Biochemist: A methionine flanked by alanine and phenylalanine sits on a strand of our target, an X8 domain-containing protein from Dendrobium. Facing it is a nanobody, with each chain numbered sequentially rather than by an antibody scheme.

The target is: MLQAKRWCIAYPGANPGNLQNDINNICSSIDCSSIQPGGSCYQPNDLVSHASVVFNLYYKAHSSQPSACNFGGDAMFSLSDPCKDQFSVTL

The starting nanobody is: QVQLQESGGGLVQPGGSLRLSCAASGLTSGNYQMSWYRQAPGKERELVATTRLSGGFTQYADSVKGRFTISRDNAKNTVSLQMNSLKPEDTAVYYCNLDLFGIRKTKTYWGQGTQVTVSS

Modelled complex:
């Protein structure tokens, strides 16, 4: 079955501590320099945006399989690239 | 054993409207996201509209913004896609999709698809 074009991002309602732990865990094995100061995905500088970039890096590194988009249930799918596209999430 | 059942497809003239429905059965409570995808002959399947049941998150593809509306009937675990101002380029098989975000893994379910044809 053909894969749909979509991105894996952080659910904005997720616990901030969990999102920070997810970032730390993923970035221990994947290059996350893009969300550091000076990186191309650093802005906007907030936790949900950075978690979204990192979640999507992991997802793409795992062949965009749905099972790779989970992170303790704190993930969701989006139509927008969390790095290239500005996105707005309303709670 | 979640099952998805689409309905509402058909043949319609340009400028017309159709309403698709997708009923989910076998669903327990949880964090899930319901979506409509479409696939035209010779094209990749594309995400058209998506809504997350909790949190109220909703997105549309740019090609359908202002014309399509995804809505939920929470009492019946049903999602609908109201399609207005239909164009020939909206012709495709439309698929209902559900992603259930469990603590340890995400489970994905697909419907069988329903054909929408927009033609004079």
């Amino acid at each position: 079955m053909l894969q749909a074009k979509r991105w894996c991002i952080a659910y904005p309602g997720a616990n901030p501590g969990n999102l920070q732990n997810d970032i730390n865990n993923i970035c221990s094995s994947i290059d996350c320099s893009s969300i550091q100061p000076g990186g191309s995905c650093y802005q906007p500088n907030d936790l949900v945006s950075h978690a979204s970039v990192v979640f999507n890096l992991y997802y793409k590194a795992h062949s965009s399989q749905p099972s790779a988009c989970n992170f303790g249930g704190d993930a969701m799918f989006s139509l927008s690239d969390p790095c290239k596209d500005q996105f707005s999430v309303t709670l | 054993q979640v099952q998805l059942q689409e309905s509402g497809g058909g043949l319609v003239q340009p400028g017309g409207s159709l309403r698709l429905s997708c009923a989910a059965s076998g669903l327990t409570s949880g964090n899930y996201q319901m979506s409509w995808y479409r696939q035209a002959p010779g094209k990749e399947r594309e995400l058209v509209a998506t809504t997350r049941l909790s949190g109220g998150f909703t997105q549309y593809a740019d090609s359908v913004k202002g014309r399509f509306t995804i809505s939920r009937d929470n009492a019946k675990n049903t999602v609908s896609l109201q399609m207005n101002s239909l164009k020939p380029e909206d012709t495709a098989v439309y698929y209902c999709n559900l992603d259930l975000f469990g603590i340890r893994k995400t489970k994905t379910y697909w419907g069988q698809g329903t054909q929408v044809t927009v033609s004079s």

Structural biologist: That is target M76, touched by binder Q33, R52, F57 and F101. Every structure and effect here is computed, and none is measured.

Biochemist: In the model, does F101L in the binder's CDR3 tighten or loosen the complex?

Structural biologist: It loosens the modelled complex. The phenylalanine lies against target A75, M76 and F77, whereas leucine reaches only the last two. Binder R52 also loses its hydrogen bond to the A75 backbone. New contacts elsewhere, with target P12 and P66, apparently cannot compensate, so F101 stays.

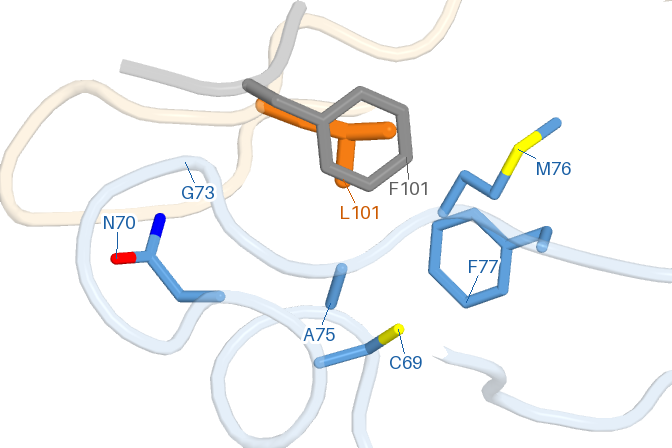
F101L beside target A75, M76 and F77, with the old side chain gray, the new one orange and target residues blue. The close-ups each come from a single predicted structure, whose polar contacts are dashed; some don't hold up in repeat predictions, and the text doesn't count them.

Biochemist: Is D99E, also in CDR3, enhancing, neutral or detrimental for predicted affinity?

Structural biologist: Enhancing, and it enters the working design. Both acids form a salt bridge with target R6 and rest against F77. Glutamate's extra methylene may let the charges meet more comfortably, though the unchanged contacts do not explain the gain.

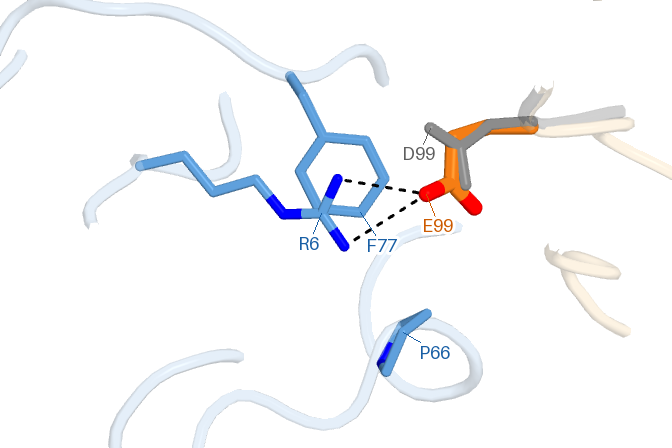
D99E with target R6, P66 and F77.

Biochemist: How does G56F/F57N/E99R/R104L compare with the working design?

Structural biologist: It is predicted to bind far worse, and cannot be placed reliably on the target. Binder F57 had covered target P12, M76, V89 and L91, a nonpolar patch ill suited to asparagine. E99R puts a positive charge where an acid paired with target R6. Either could hurt, but the four substitutions are not separated.

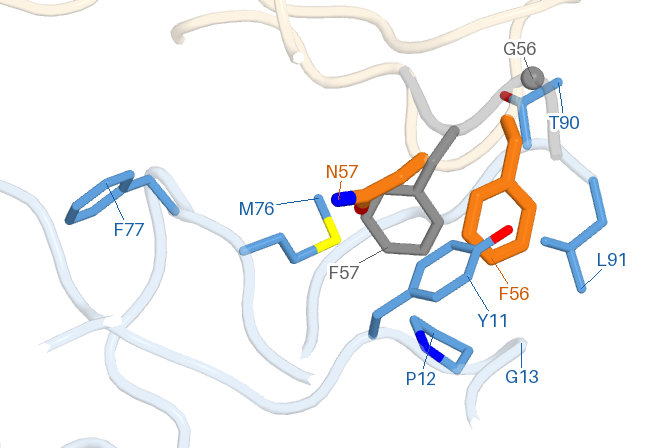
F57N and G56F laid onto the earlier design's pose, near target P12, M76 and L91.

Biochemist: Does G56V alone, in CDR2, tighten or loosen the modelled complex?

Structural biologist: Neither; it is about the same. Glycine only grazes target T90 and L91, and valine finds no steady partner, so its added bulk seems to go unused. It is not kept.

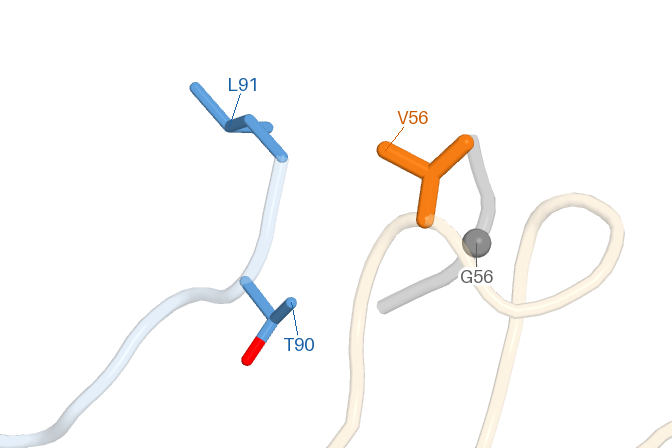
G56V with target T90 and L91.

Biochemist: How would you classify N31Q/F101Y?

Structural biologist: Detrimental to predicted affinity. Binder position 31, in CDR1, skims target G73 either way. Tyrosine keeps target M76 and F77, adds N70 and hydrogen-bonds to the F77 backbone, but gives up A75. Binder T106 also loses its bond to the target C69 backbone. The hydroxyl may shift the loop, though N31Q could share the blame.

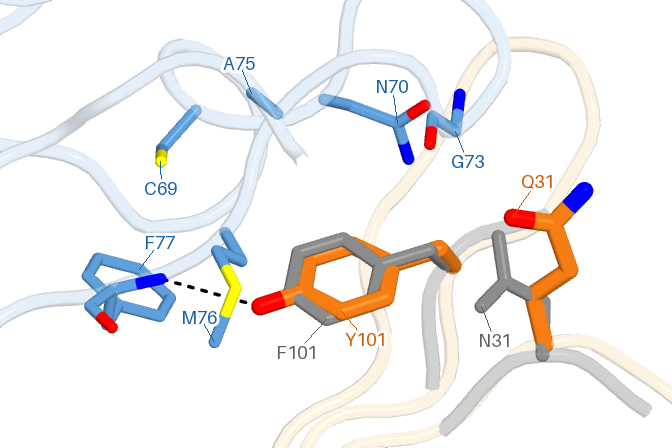
F101Y and N31Q with target N70, G73, A75, M76 and F77.

Biochemist: After S54N in CDR2, how does the binder compare?

Structural biologist: It is expected to bind comparably. Both small polar side chains just brush target Y11. Binder F101 gains contact with target N70 without evident benefit, and serine stays.

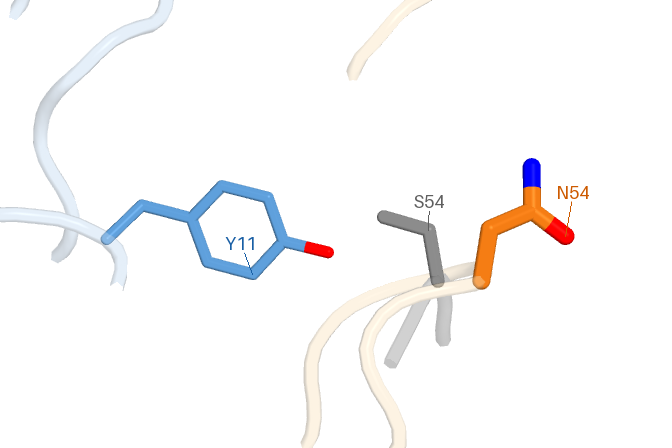
S54N beside target Y11.

Biochemist: Is the complex tighter or looser with S54G/G56P/R104T/K105P?

Structural biologist: Neither, by prediction, so the working design stands. The two CDR2 positions lose only marginal contacts, and binder position 104 stays at the fringe of target N70. Proline, which has no backbone NH, loses the backbone hydrogen bond from binder K105 to N70. Binder I103 gains one to the same residue, perhaps balancing the loss.

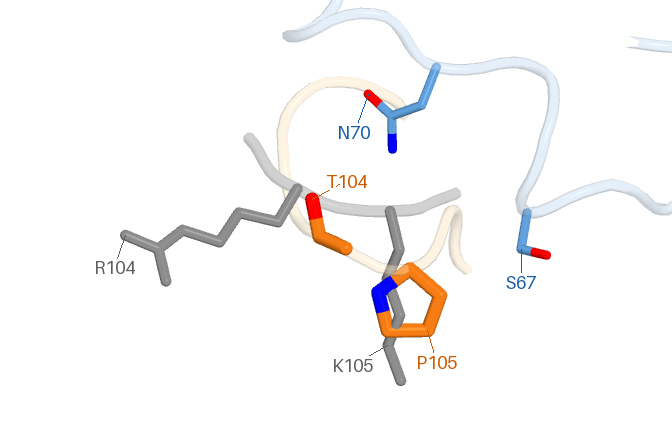
K105P and R104T with target S67 and N70.

Biochemist: Is G55I/G56P enhancing, neutral or detrimental?

Structural biologist: Enhancing for computed affinity, and both are carried forward. Binder G55 hardly reached target Y11 and L91, while isoleucine settles against Y11, P12 and M76, although binder Q33 loses its M76 contact. A branched hydrocarbon suits those rings and the methionine. P56 only skims target L91 but may stiffen the loop. The new packing is a plausible cause, though I55 is never tested alone.

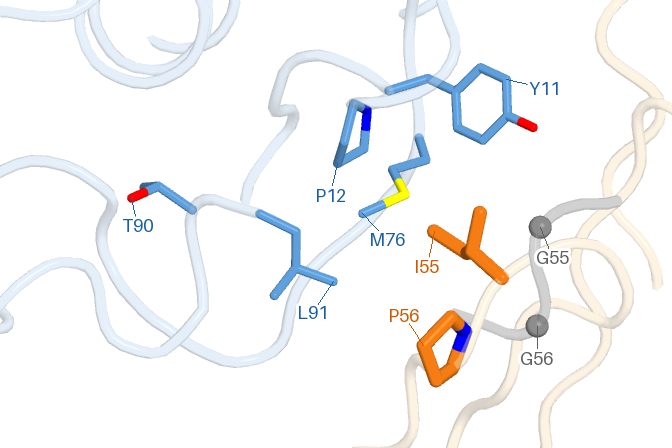
G55I and G56P with target Y11, P12, M76 and L91.

Biochemist: How does L53V/G102T/I103R/K107I fare against that working design?

Structural biologist: It is predicted to bind better, and all four are kept. Binder T102 retains glycine's backbone hydrogen bond to target N70 and adds a backbone-to-backbone bond with G73. Threonine is less flexible, so it may hold CDR3 in a suitable shape. Binder position 103 stays peripheral, and 53 and 107 have no steady target contact before or after. The gain belongs to the set.

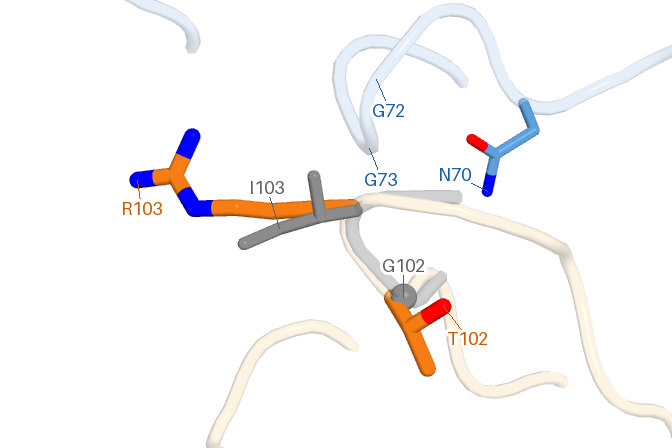
G102T and I103R with target N70, G72 and G73.

Biochemist: Does F101T/R103N tighten or loosen the modelled complex?

Structural biologist: It loosens it greatly. Threonine touches target G73 in place of the A75, M76 and F77 surface that the ring covered. Binder N31, which bonds to the G73 backbone in the working design, loses that link, as does T102. Binder position 103 remains marginal, so suspicion falls on the missing ring.

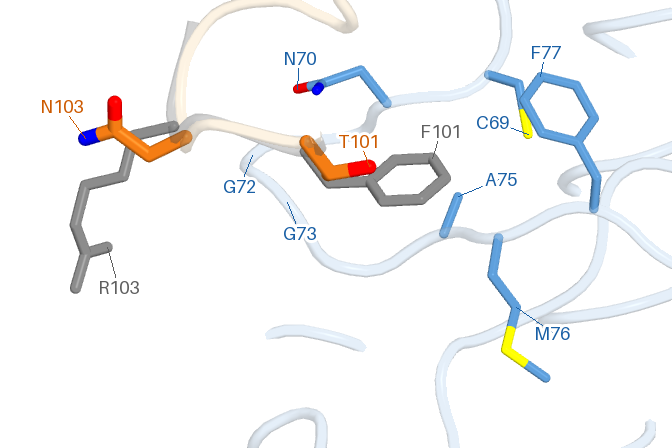
F101T and R103N with target N70, G73, A75, M76 and F77.

Biochemist: Which class does F101S alone fall into?

Structural biologist: Strongly detrimental to predicted affinity. Serine scarcely reaches target N70 and A75, and the same two hydrogen bonds to G73 disappear, although binder F57 picks up target S78. This isolates position 101, and suggests that its ring both covers the strand and supports the neighbouring bonds.

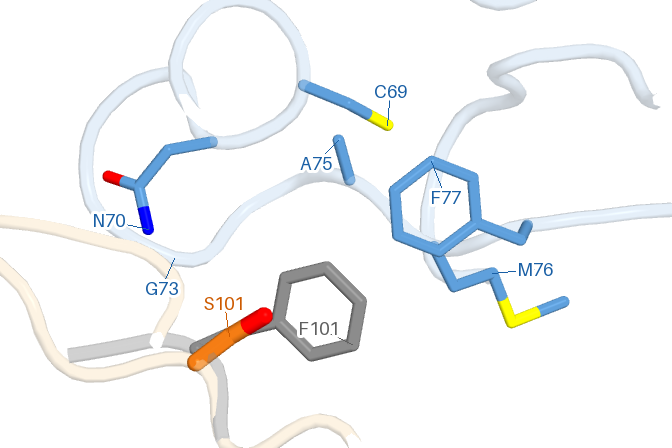
F101S with target N70, G73, A75, M76 and F77.

Biochemist: Following N31T/I55V/F57L/Q59R, how does binding compare?

Structural biologist: It is predicted to be far worse, with no dependable arrangement of the complex. Binder Q59, in CDR2, had hydrogen-bonded to target S78, S80 and the L79 backbone. Its amide can both donate and accept, whereas arginine's longer side chain only donates. I55V and F57L also shrink the side chains over target M76, and N31T alters a partner of G73, so the cause may be shared.

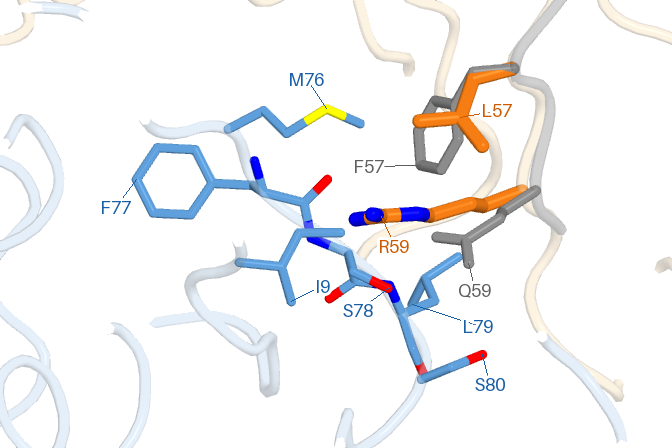
Q59R and F57L laid onto the earlier design's pose, near target M76, S78, L79 and S80.

Biochemist: Tighter or looser with Q33N/I55L/Q59M/T106I?

Structural biologist: Much looser in the model, and the binder's placement is uncertain. Binder Q33 had bonded to the target F77 backbone, Q59 to the stretch from S78 to S80, and T106 to N70 and the C69 backbone. Asparagine shortens the first side chain, and the other two become nonpolar. Lost hydrogen bonds are a reasonable guess, but no substitution, including I55L, is isolated.

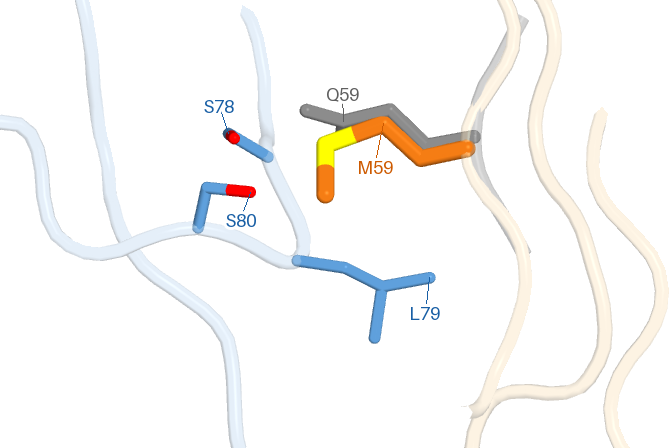
Q59M laid onto the earlier design's pose, beside target S78, L79 and S80.

Biochemist: How do you classify Q33Y, in CDR1?

Structural biologist: Strongly detrimental to expected affinity. Glutamine lies against target F77 and bonds to its backbone, and with tyrosine no trustworthy pose emerges. I infer that a bulky, rigid ring cannot fit where the slender amide meets the strand.

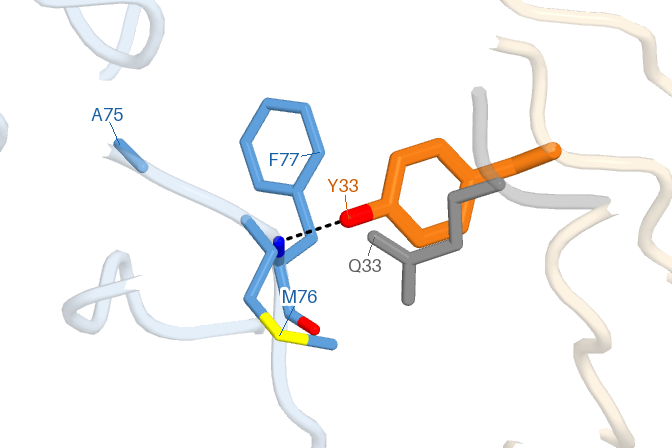
Q33Y with target A75, M76 and F77.

Biochemist: Where does N31S/F101V stand relative to the working design?

Structural biologist: It is predicted to bind worse. Valine contacts target G73 instead of A75, M76 and F77. Binder S31 merely grazes target Y11, and the bonds from binder positions 31 and 102 to G73 are gone. The drop is smaller than in the variants with threonine or serine at 101, perhaps because valine is nonpolar, though the accompanying substitutions differ.

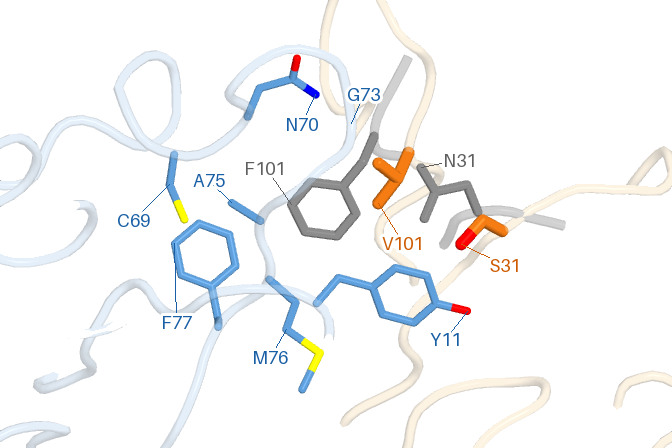
F101V and N31S with target Y11, G73, A75, M76 and F77.

Biochemist: Does Q59K/F101G tighten or loosen the computed complex?

Structural biologist: It loosens it greatly, leaving no reliable pose. Glycine removes the ring that covered target A75, M76 and F77, and lysine replaces the amide bonded to S78, L79 and S80. The binder probably loses its hold at both ends of that strand, though lysine's share is unknown.

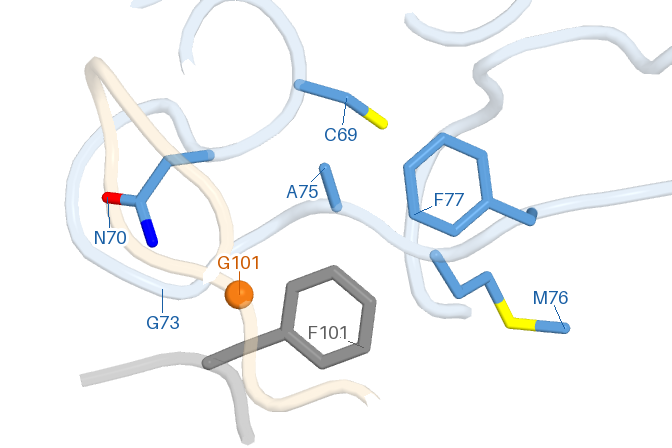
F101G laid onto the earlier design's pose, near target A75, M76 and F77.

Biochemist: Is F57N/E99L/R103L/R104N enhancing, neutral or detrimental?

Structural biologist: Strongly detrimental by prediction, and the new contacts are too uncertain to read. Leucine cannot reproduce binder E99's salt bridge with target R6, and asparagine replaces the F57 ring on target M76. Both poorly faring variants that remove the acid also carry F57N, so those effects cannot be separated from each other or from the accompanying substitutions.

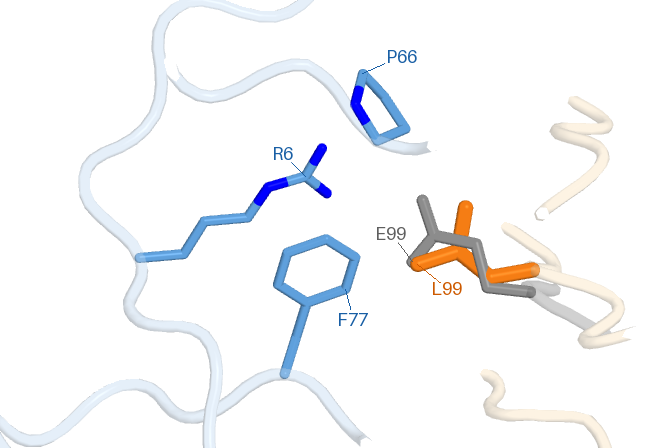
E99L with target R6, P66 and F77.

Biochemist: Which design comes out best overall?

Structural biologist: The one carrying L53V/G55I/G56P/D99E/G102T/I103R/K107I. It is predicted to bind far better than the start, with a confidently modelled interface.

Its sequence is: QVQLQESGGGLVQPGGSLRLSCAASGLTSGNYQMSWYRQAPGKERELVATTRVSIPFTQYADSVKGRFTISRDNAKNTVSLQMNSLKPEDTAVYYCNLELFTRRKTITYWGQGTQVTVSS

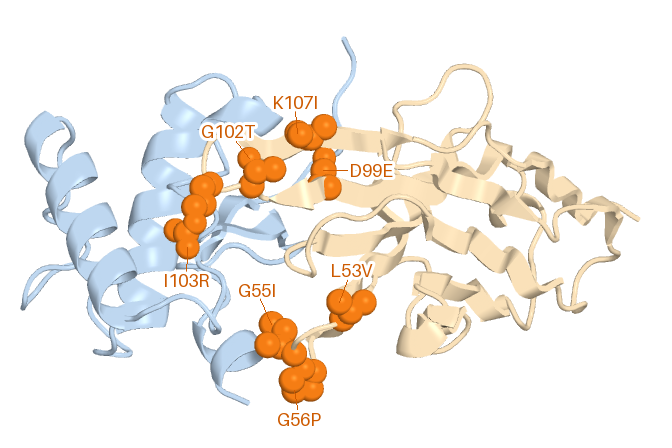
The whole final complex, with the target pale blue, the binder pale orange and side chains that differ from the start as orange spheres.

Biochemist: So what does this target want from a binder?

Structural biologist: The predictions favor nonpolar cover around target M76, bordered by hydrogen bonds. Phenylalanine at binder 101 spans target A75, M76 and F77, while binder I55, R52 and F57 gather on M76, the first two also reaching Y11. Glutamine at binder 33 meets the target F77 backbone, and glutamine at 59 engages S78 through S80. Glutamate is preferred to aspartate at binder 99, opposite target R6. Binder N31, T102, K105 and T106 bond to the target loop containing C69, N70 and G73.

The clearest things to avoid are a smaller side chain at binder 101 and tyrosine at 33. Replacing binder Q59 or F57, or removing the acid at 99, also looks unfavorable, though only combined substitutions say so. Binder positions 54 and 56 appear more forgiving.